User: The target is a WapI family immunity protein from Pseudomonadota.

Target sequence: MPSFSLGSSETEKVAVTVRNYERAATGDYHDDNWLSVRVEVSAGAFSGKFDAAFLTEDFVGFREQLGALYDSLKGEANFATLEEQLSIRVVGDGRGGLTVTGEAIDQPSIGNKLAFAFAFDQTSLAPVLRELDEITSSFPIRGA

Starting minibinder: MRMEEYRALSRRERLEVRLESLIRFKEEKLEEYEEMLRSGEYGDMTREEVIEAMDRDMASYEMQIARVEVLLQ

Advisor: All structures and binding changes here are computed predictions, unconfirmed by measurement.

User: With the starting binder as the template, what does R18E do to complex formation?

Advisor: Complex formation is predicted to be strongly disfavoured. Arg18, on the binder's second helix, forms salt bridges with target Glu22 and Glu83 and rests against target Trp34. Glutamate still reaches Trp34 but loses the bridges and brings a negative charge close to Glu83, which probably repels it. The bridge from binder Glu28 to target Arg23 also goes.

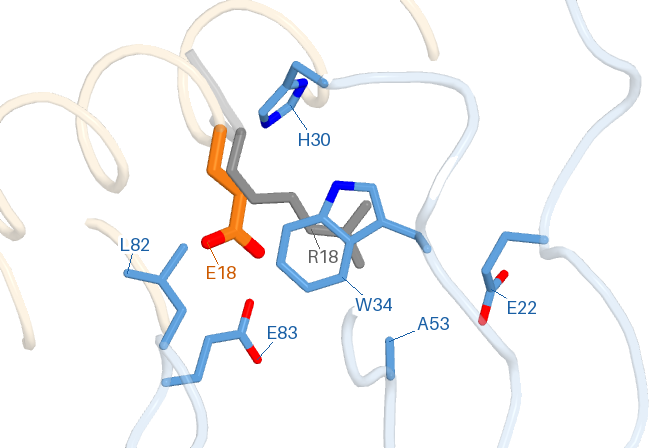
R18E near target Glu22, Trp34 and Glu83, with the old side chain gray, the new one orange and target residues blue. Here and below, any dashes link polar atoms that lie close in one sampled model; the description keeps to bonds found in a majority of the models.

User: What is the net effect of Y6M on binding?

Advisor: A predicted net loss. Tyr6, on the binder's first helix, lies against target Tyr29 and His30. Methionine reaches the same residues, but may suit their rings less well than an aromatic side chain. Binder Met1 also leaves target His30, and binder Arg7 loses its salt bridge to target Glu57.

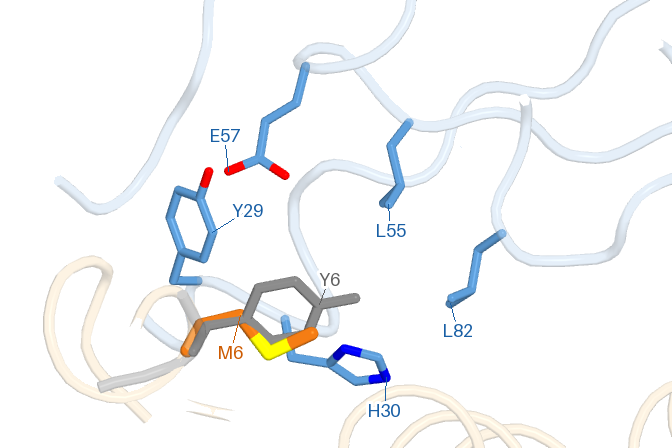
Y6M beside target Tyr29, His30 and Glu57.

User: Does the S21R mutant bind less well than the template?

Advisor: No, it is predicted to bind about as well. Binder Ser21, on the second helix, hydrogen-bonds to target Asp31. Arginine forms salt bridges with target Asp28 and Asp31 and touches target His30, which binder Met1 no longer meets. The cost of immobilising a long, charged side chain may offset the new bridges. The template stays unchanged after a tie or a loss.

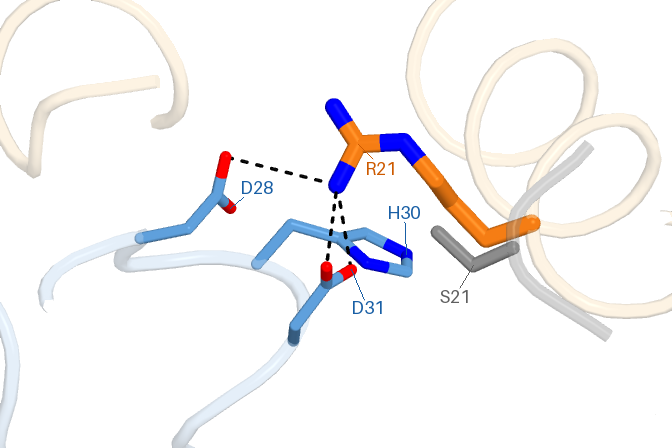
S21R with target Asp28, His30 and Asp31.

User: How does R2K fare against the target?

Advisor: About equally in the predictions. In the binder's opening loop, arginine and lysine alike only graze target Tyr29 and Gly143, so charge and contacts are preserved.

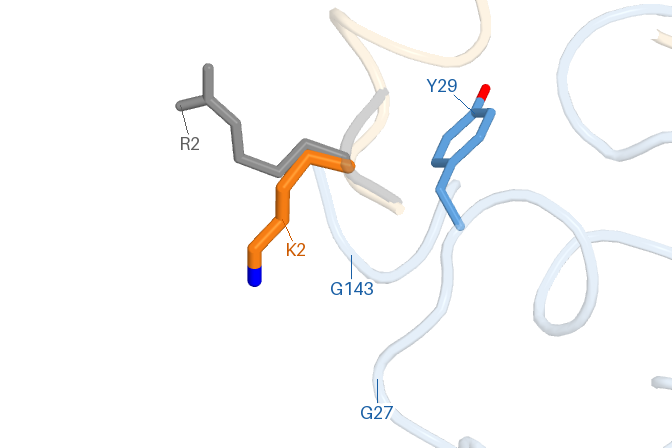
R2K near target Gly27, Tyr29 and Gly143.

User: Is L15F a gain or a loss for binding?

Advisor: Seemingly neither, as modelled. Leu15, on the binder's second helix, sits against target Leu82. Phenylalanine keeps that hydrophobic contact and extends to target Glu83, while binder Leu71 picks up target Pro108. Leucine apparently supplies enough bulk already.

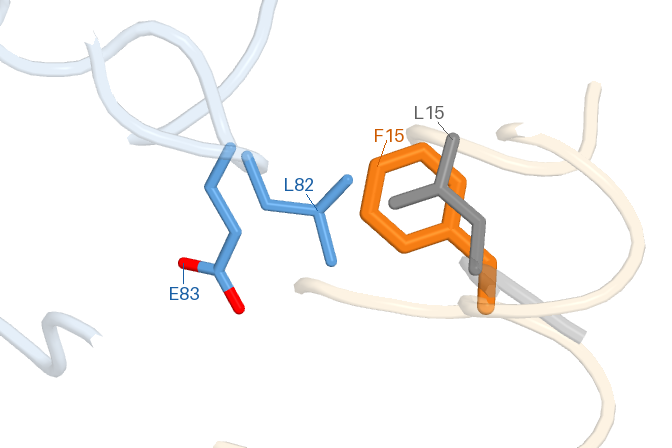
L15F beside target Leu82 and Glu83.

User: What is the prediction for complex formation with F25W?

Advisor: Complex formation is predicted to be favoured, and this mutant becomes the template. Phe25, on the binder's second helix, lies against target Arg23 and Asp31. Tryptophan's larger ring also reaches target His30, and binder Ser21 gains a hydrogen bond to that histidine. This broader coverage seems to outweigh what is lost: binder Met1's contact with His30, and the salt bridges from binder Arg18 and Glu28 to target Glu22 and Arg23, respectively.

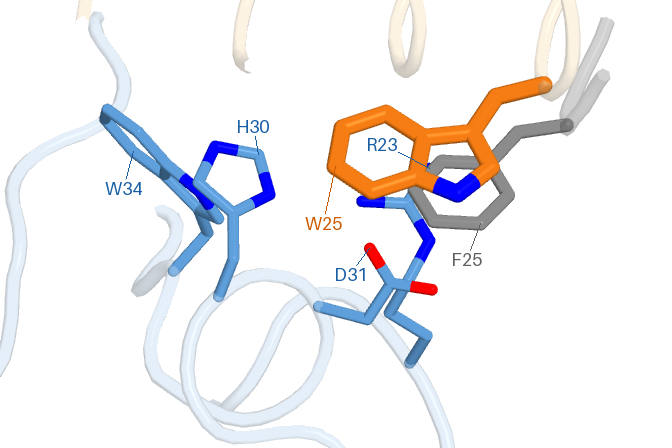
F25W among target Arg23, His30, Asp31 and Trp34.

User: What is the net effect of adding A66V?

Advisor: No net effect on binding is expected. Ala66, on the binder's third helix, just brushes target Ser109. Valine makes fuller contact, and binder Met63 meets Ser109 too, but nonpolar packing against a small polar loop residue probably offers little.

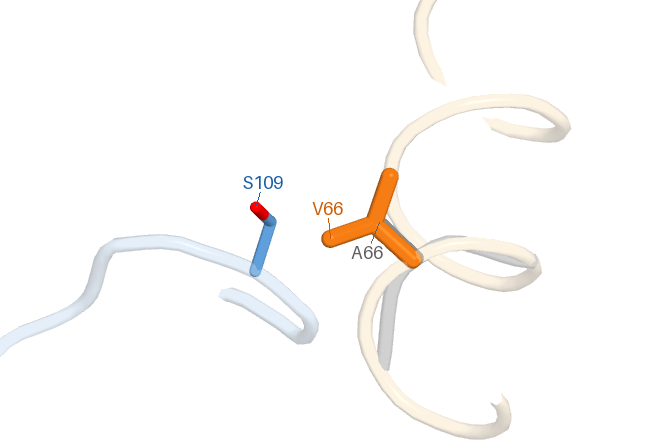
A66V next to target Ser109.

User: Does the R2H mutant bind less well than the template?

Advisor: Yes, far less well by prediction. Binder Arg2 only skims target Tyr29, and histidine only skims target Tyr29 and Gly143. Elsewhere, binder Ser21 and Trp25 let go of target His30, while binder Arg11, Trp25 and Glu28 gain contacts with target Leu82, Trp34 and Arg23, respectively. These mixed changes don't explain so large a drop.

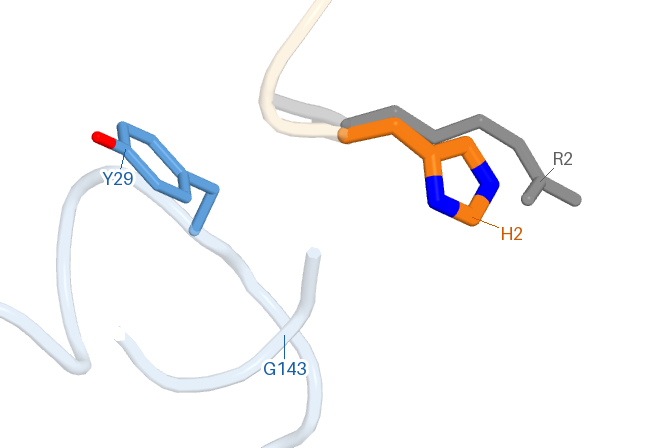
R2H near target Tyr29 and Gly143.

User: How does R18N fare by comparison with the template?

Advisor: It is predicted to fare about equally. Asparagine trades binder Arg18's salt bridge with target Glu83 for a hydrogen bond, stays against target Trp34 and Leu82, and adds target His30. Binder Trp25 also reaches Trp34, and binder Met63 meets target Gln107 and Ser109. Position 18 apparently can do without a positive charge if a neutral polar group partners Glu83.

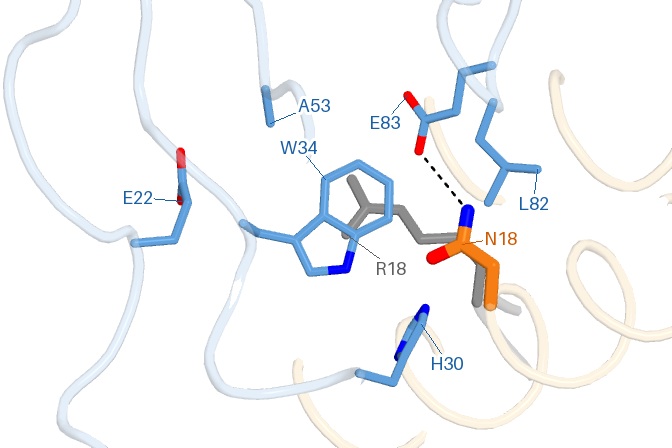
R18N among target His30, Trp34, Leu82 and Glu83.

User: Would you call L22I a gain or a loss?

Advisor: Seemingly a loss in predicted binding. Leu22, on the binder's second helix, has only a glancing contact with target Glu83, and isoleucine has no consistent target contact. Binder Trp25 shifts from target His30 to target Glu22, although binder Arg18 and Glu28 regain their lost salt bridges. Isoleucine branches close to the backbone and may alter the helix's packing, so the effect could be indirect.

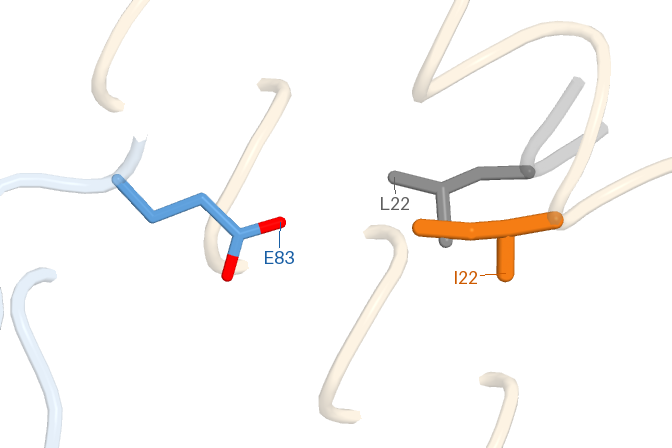
L22I with target Glu83.

User: How should R24Y affect complex formation?

Advisor: It is predicted to be strongly disfavoured. Arg24, on the binder's second helix, forms a salt bridge with target Asp31, which neutral tyrosine cannot reproduce. The mutant has no reliable modelled placement on the target, so its contacts are unknown, but the missing charge is a plausible cause.

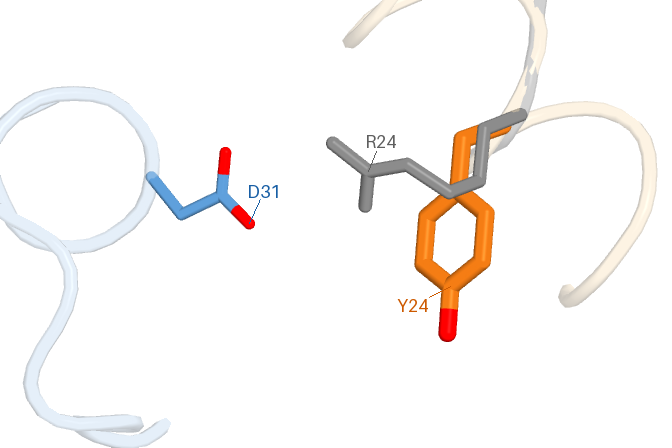
R24Y laid onto the template's pose, beside target Asp31.

User: And the net effect of R24W?

Advisor: A large net loss in predicted binding. Again the binder cannot be placed with confidence. Both aromatic replacements remove the positive charge facing target Asp31 and add rigid bulk, and either change could be responsible.

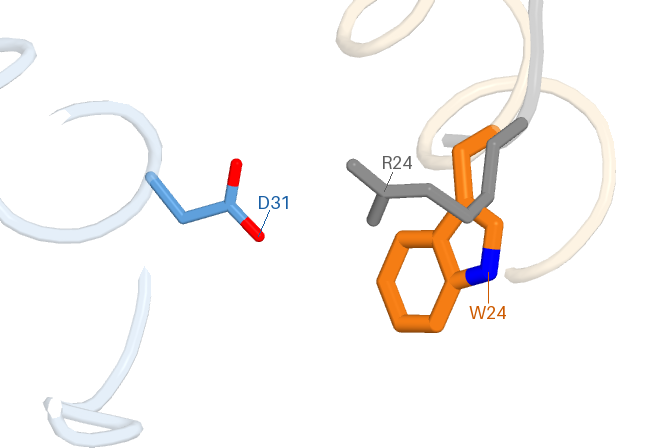
R24W overlaid on the template's pose, near target Asp31.

User: Does R2W weaken binding relative to the template?

Advisor: Yes, it is predicted to bind less well. Tryptophan in the binder's opening loop hardly meets target Tyr29, just like arginine. Binder Arg18 regains its bridge to target Glu22, but binder Ser21 and Trp25 lose target His30, as with R2H. That shared loss may matter, though the local contacts don't show why it happens.

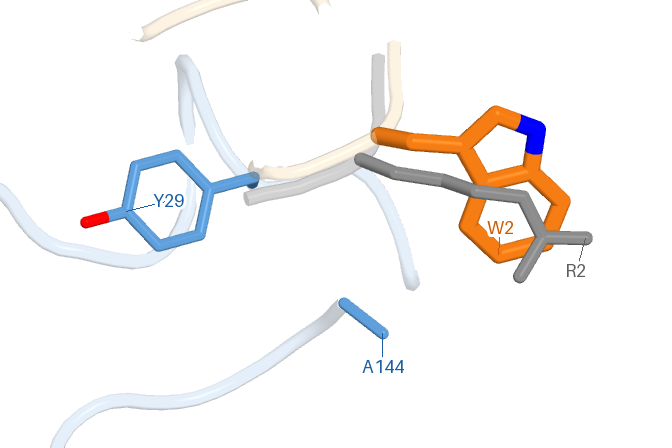
R2W near target Tyr29 and Ala144.

User: How does the R67K mutant fare?

Advisor: Worse, according to the prediction. Arg67, on the binder's third helix, hydrogen-bonds to the backbone of target Glu83 and leans on target Pro108. Lysine keeps Pro108 but bonds to target Gln85 instead, while binder Glu28 regains its bridge to target Arg23. Since the charge is unchanged, arginine's reach and hydrogen-bonding geometry probably make the difference.

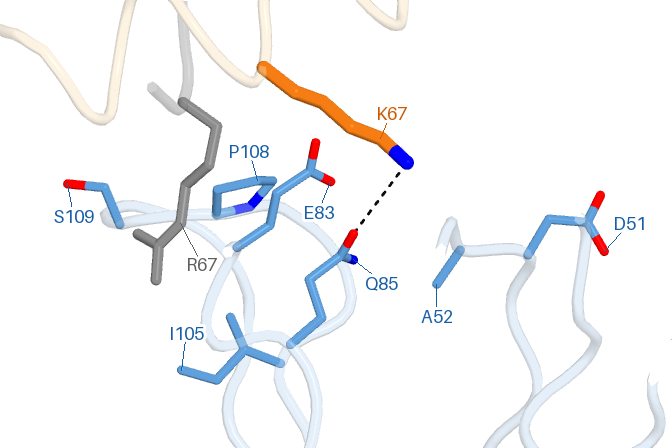
R67K among target Glu83, Gln85 and Pro108.

User: Is R18H a gain or a loss, in your view?

Advisor: A gain in predicted binding, and this mutant becomes the template. Binder Arg18 bridges to target Glu83 and touches target Trp34 and Leu82. Histidine fits against all of these and target His30, hydrogen-bonding to His30 and Glu83. Binder Trp25 adds a hydrogen bond to target Asp31 and contact with Trp34, and binder Met63 reaches target Gln107, although binder Arg7 loses its bridge to target Glu57. Asparagine makes similar contacts without a gain, so the ring's fit and its hydrogen bond to His30 may set histidine apart.

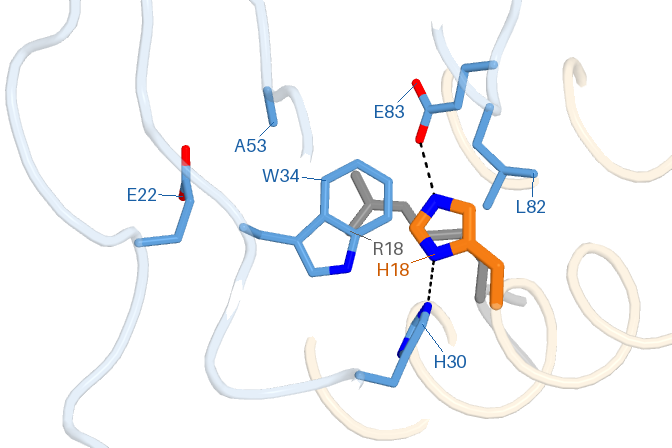
R18H among target His30, Trp34, Leu82 and Glu83.

User: What does Y6W do to complex formation?

Advisor: It is predicted to leave complex formation essentially unaffected. Tryptophan keeps binder Tyr6's contacts with target Tyr29 and His30, reaches target Leu82 and hydrogen-bonds to target Glu57. Together with Y6M, this suggests that an aromatic ring matters here more than extra reach.

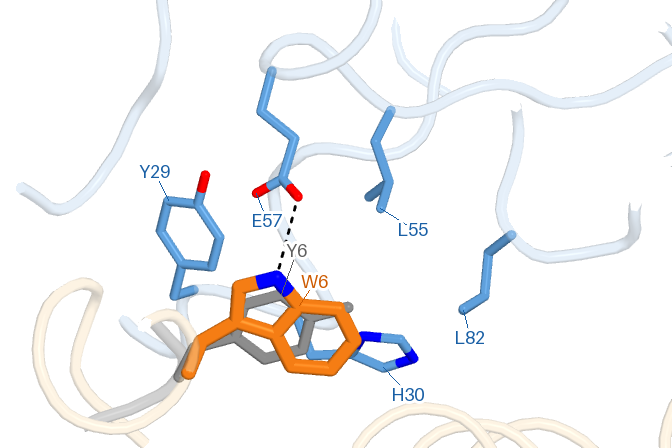
Y6W with target Tyr29, His30, Glu57 and Leu82.

User: What is the net effect when the template receives R11Y?

Advisor: A large net loss in computed binding. Arg11, on the binder's second helix, hydrogen-bonds to the backbone of target Leu82 and lies along target Glu84, forming a salt bridge. The mutant yields no trustworthy bound arrangement, plausibly because tyrosine lacks the charge and flexibility to hold that loop.

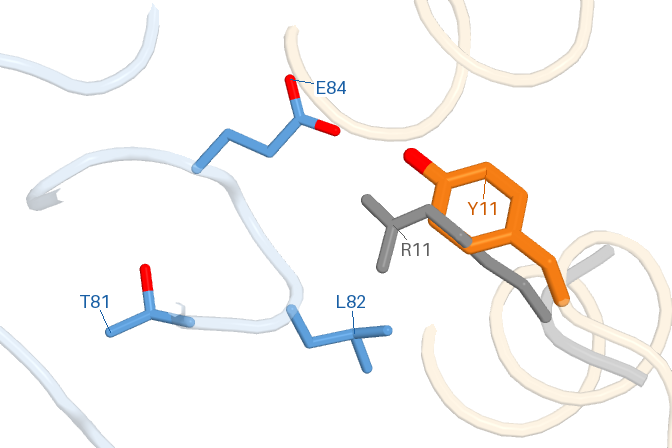
R11Y laid onto the template's pose, near target Thr81, Leu82 and Glu84.

User: Which design comes out best overall?

Advisor: The R18H/F25W mutant, which is predicted to bind far better than the starting design and has a confidently modelled interface.

Final sequence: MRMEEYRALSRRERLEVHLESLIRWKEEKLEEYEEMLRSGEYGDMTREEVIEAMDRDMASYEMQIARVEVLLQ

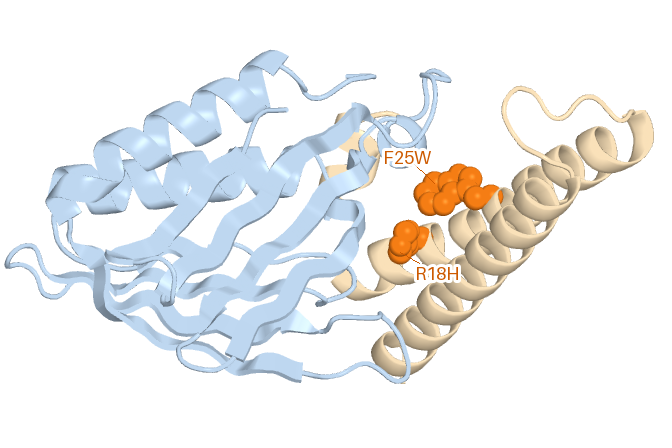
The whole final complex, with the target pale blue, the binder pale orange and the R18H/F25W side chains as orange spheres.

User: What does this target want from a binder?

Advisor: The predictions favour rings that both pack and hydrogen-bond on the binder's second helix: histidine at 18, against target His30, Trp34, Leu82 and Glu83, and tryptophan at 25, across target Arg23, His30, Asp31 and Trp34. They also favour binder arginines at 11, for target Glu84 and the Leu82 backbone, at 24, for target Asp31, and at 67, for the target backbone around Glu83. Binder position 6 does best with an aromatic side chain against target Tyr29 and His30, while position 15 accepts leucine or phenylalanine against target Leu82.

In the binder, the predictions argue against a negative charge at 18, aromatic replacements at 11 or 24, methionine at 6, isoleucine at 22 and lysine at 67. Position 2 is best left as arginine or lysine, though its contacts don't make the reason clear. Extra contacts alone, as with L15F, S21R or A66V, need not improve predicted binding.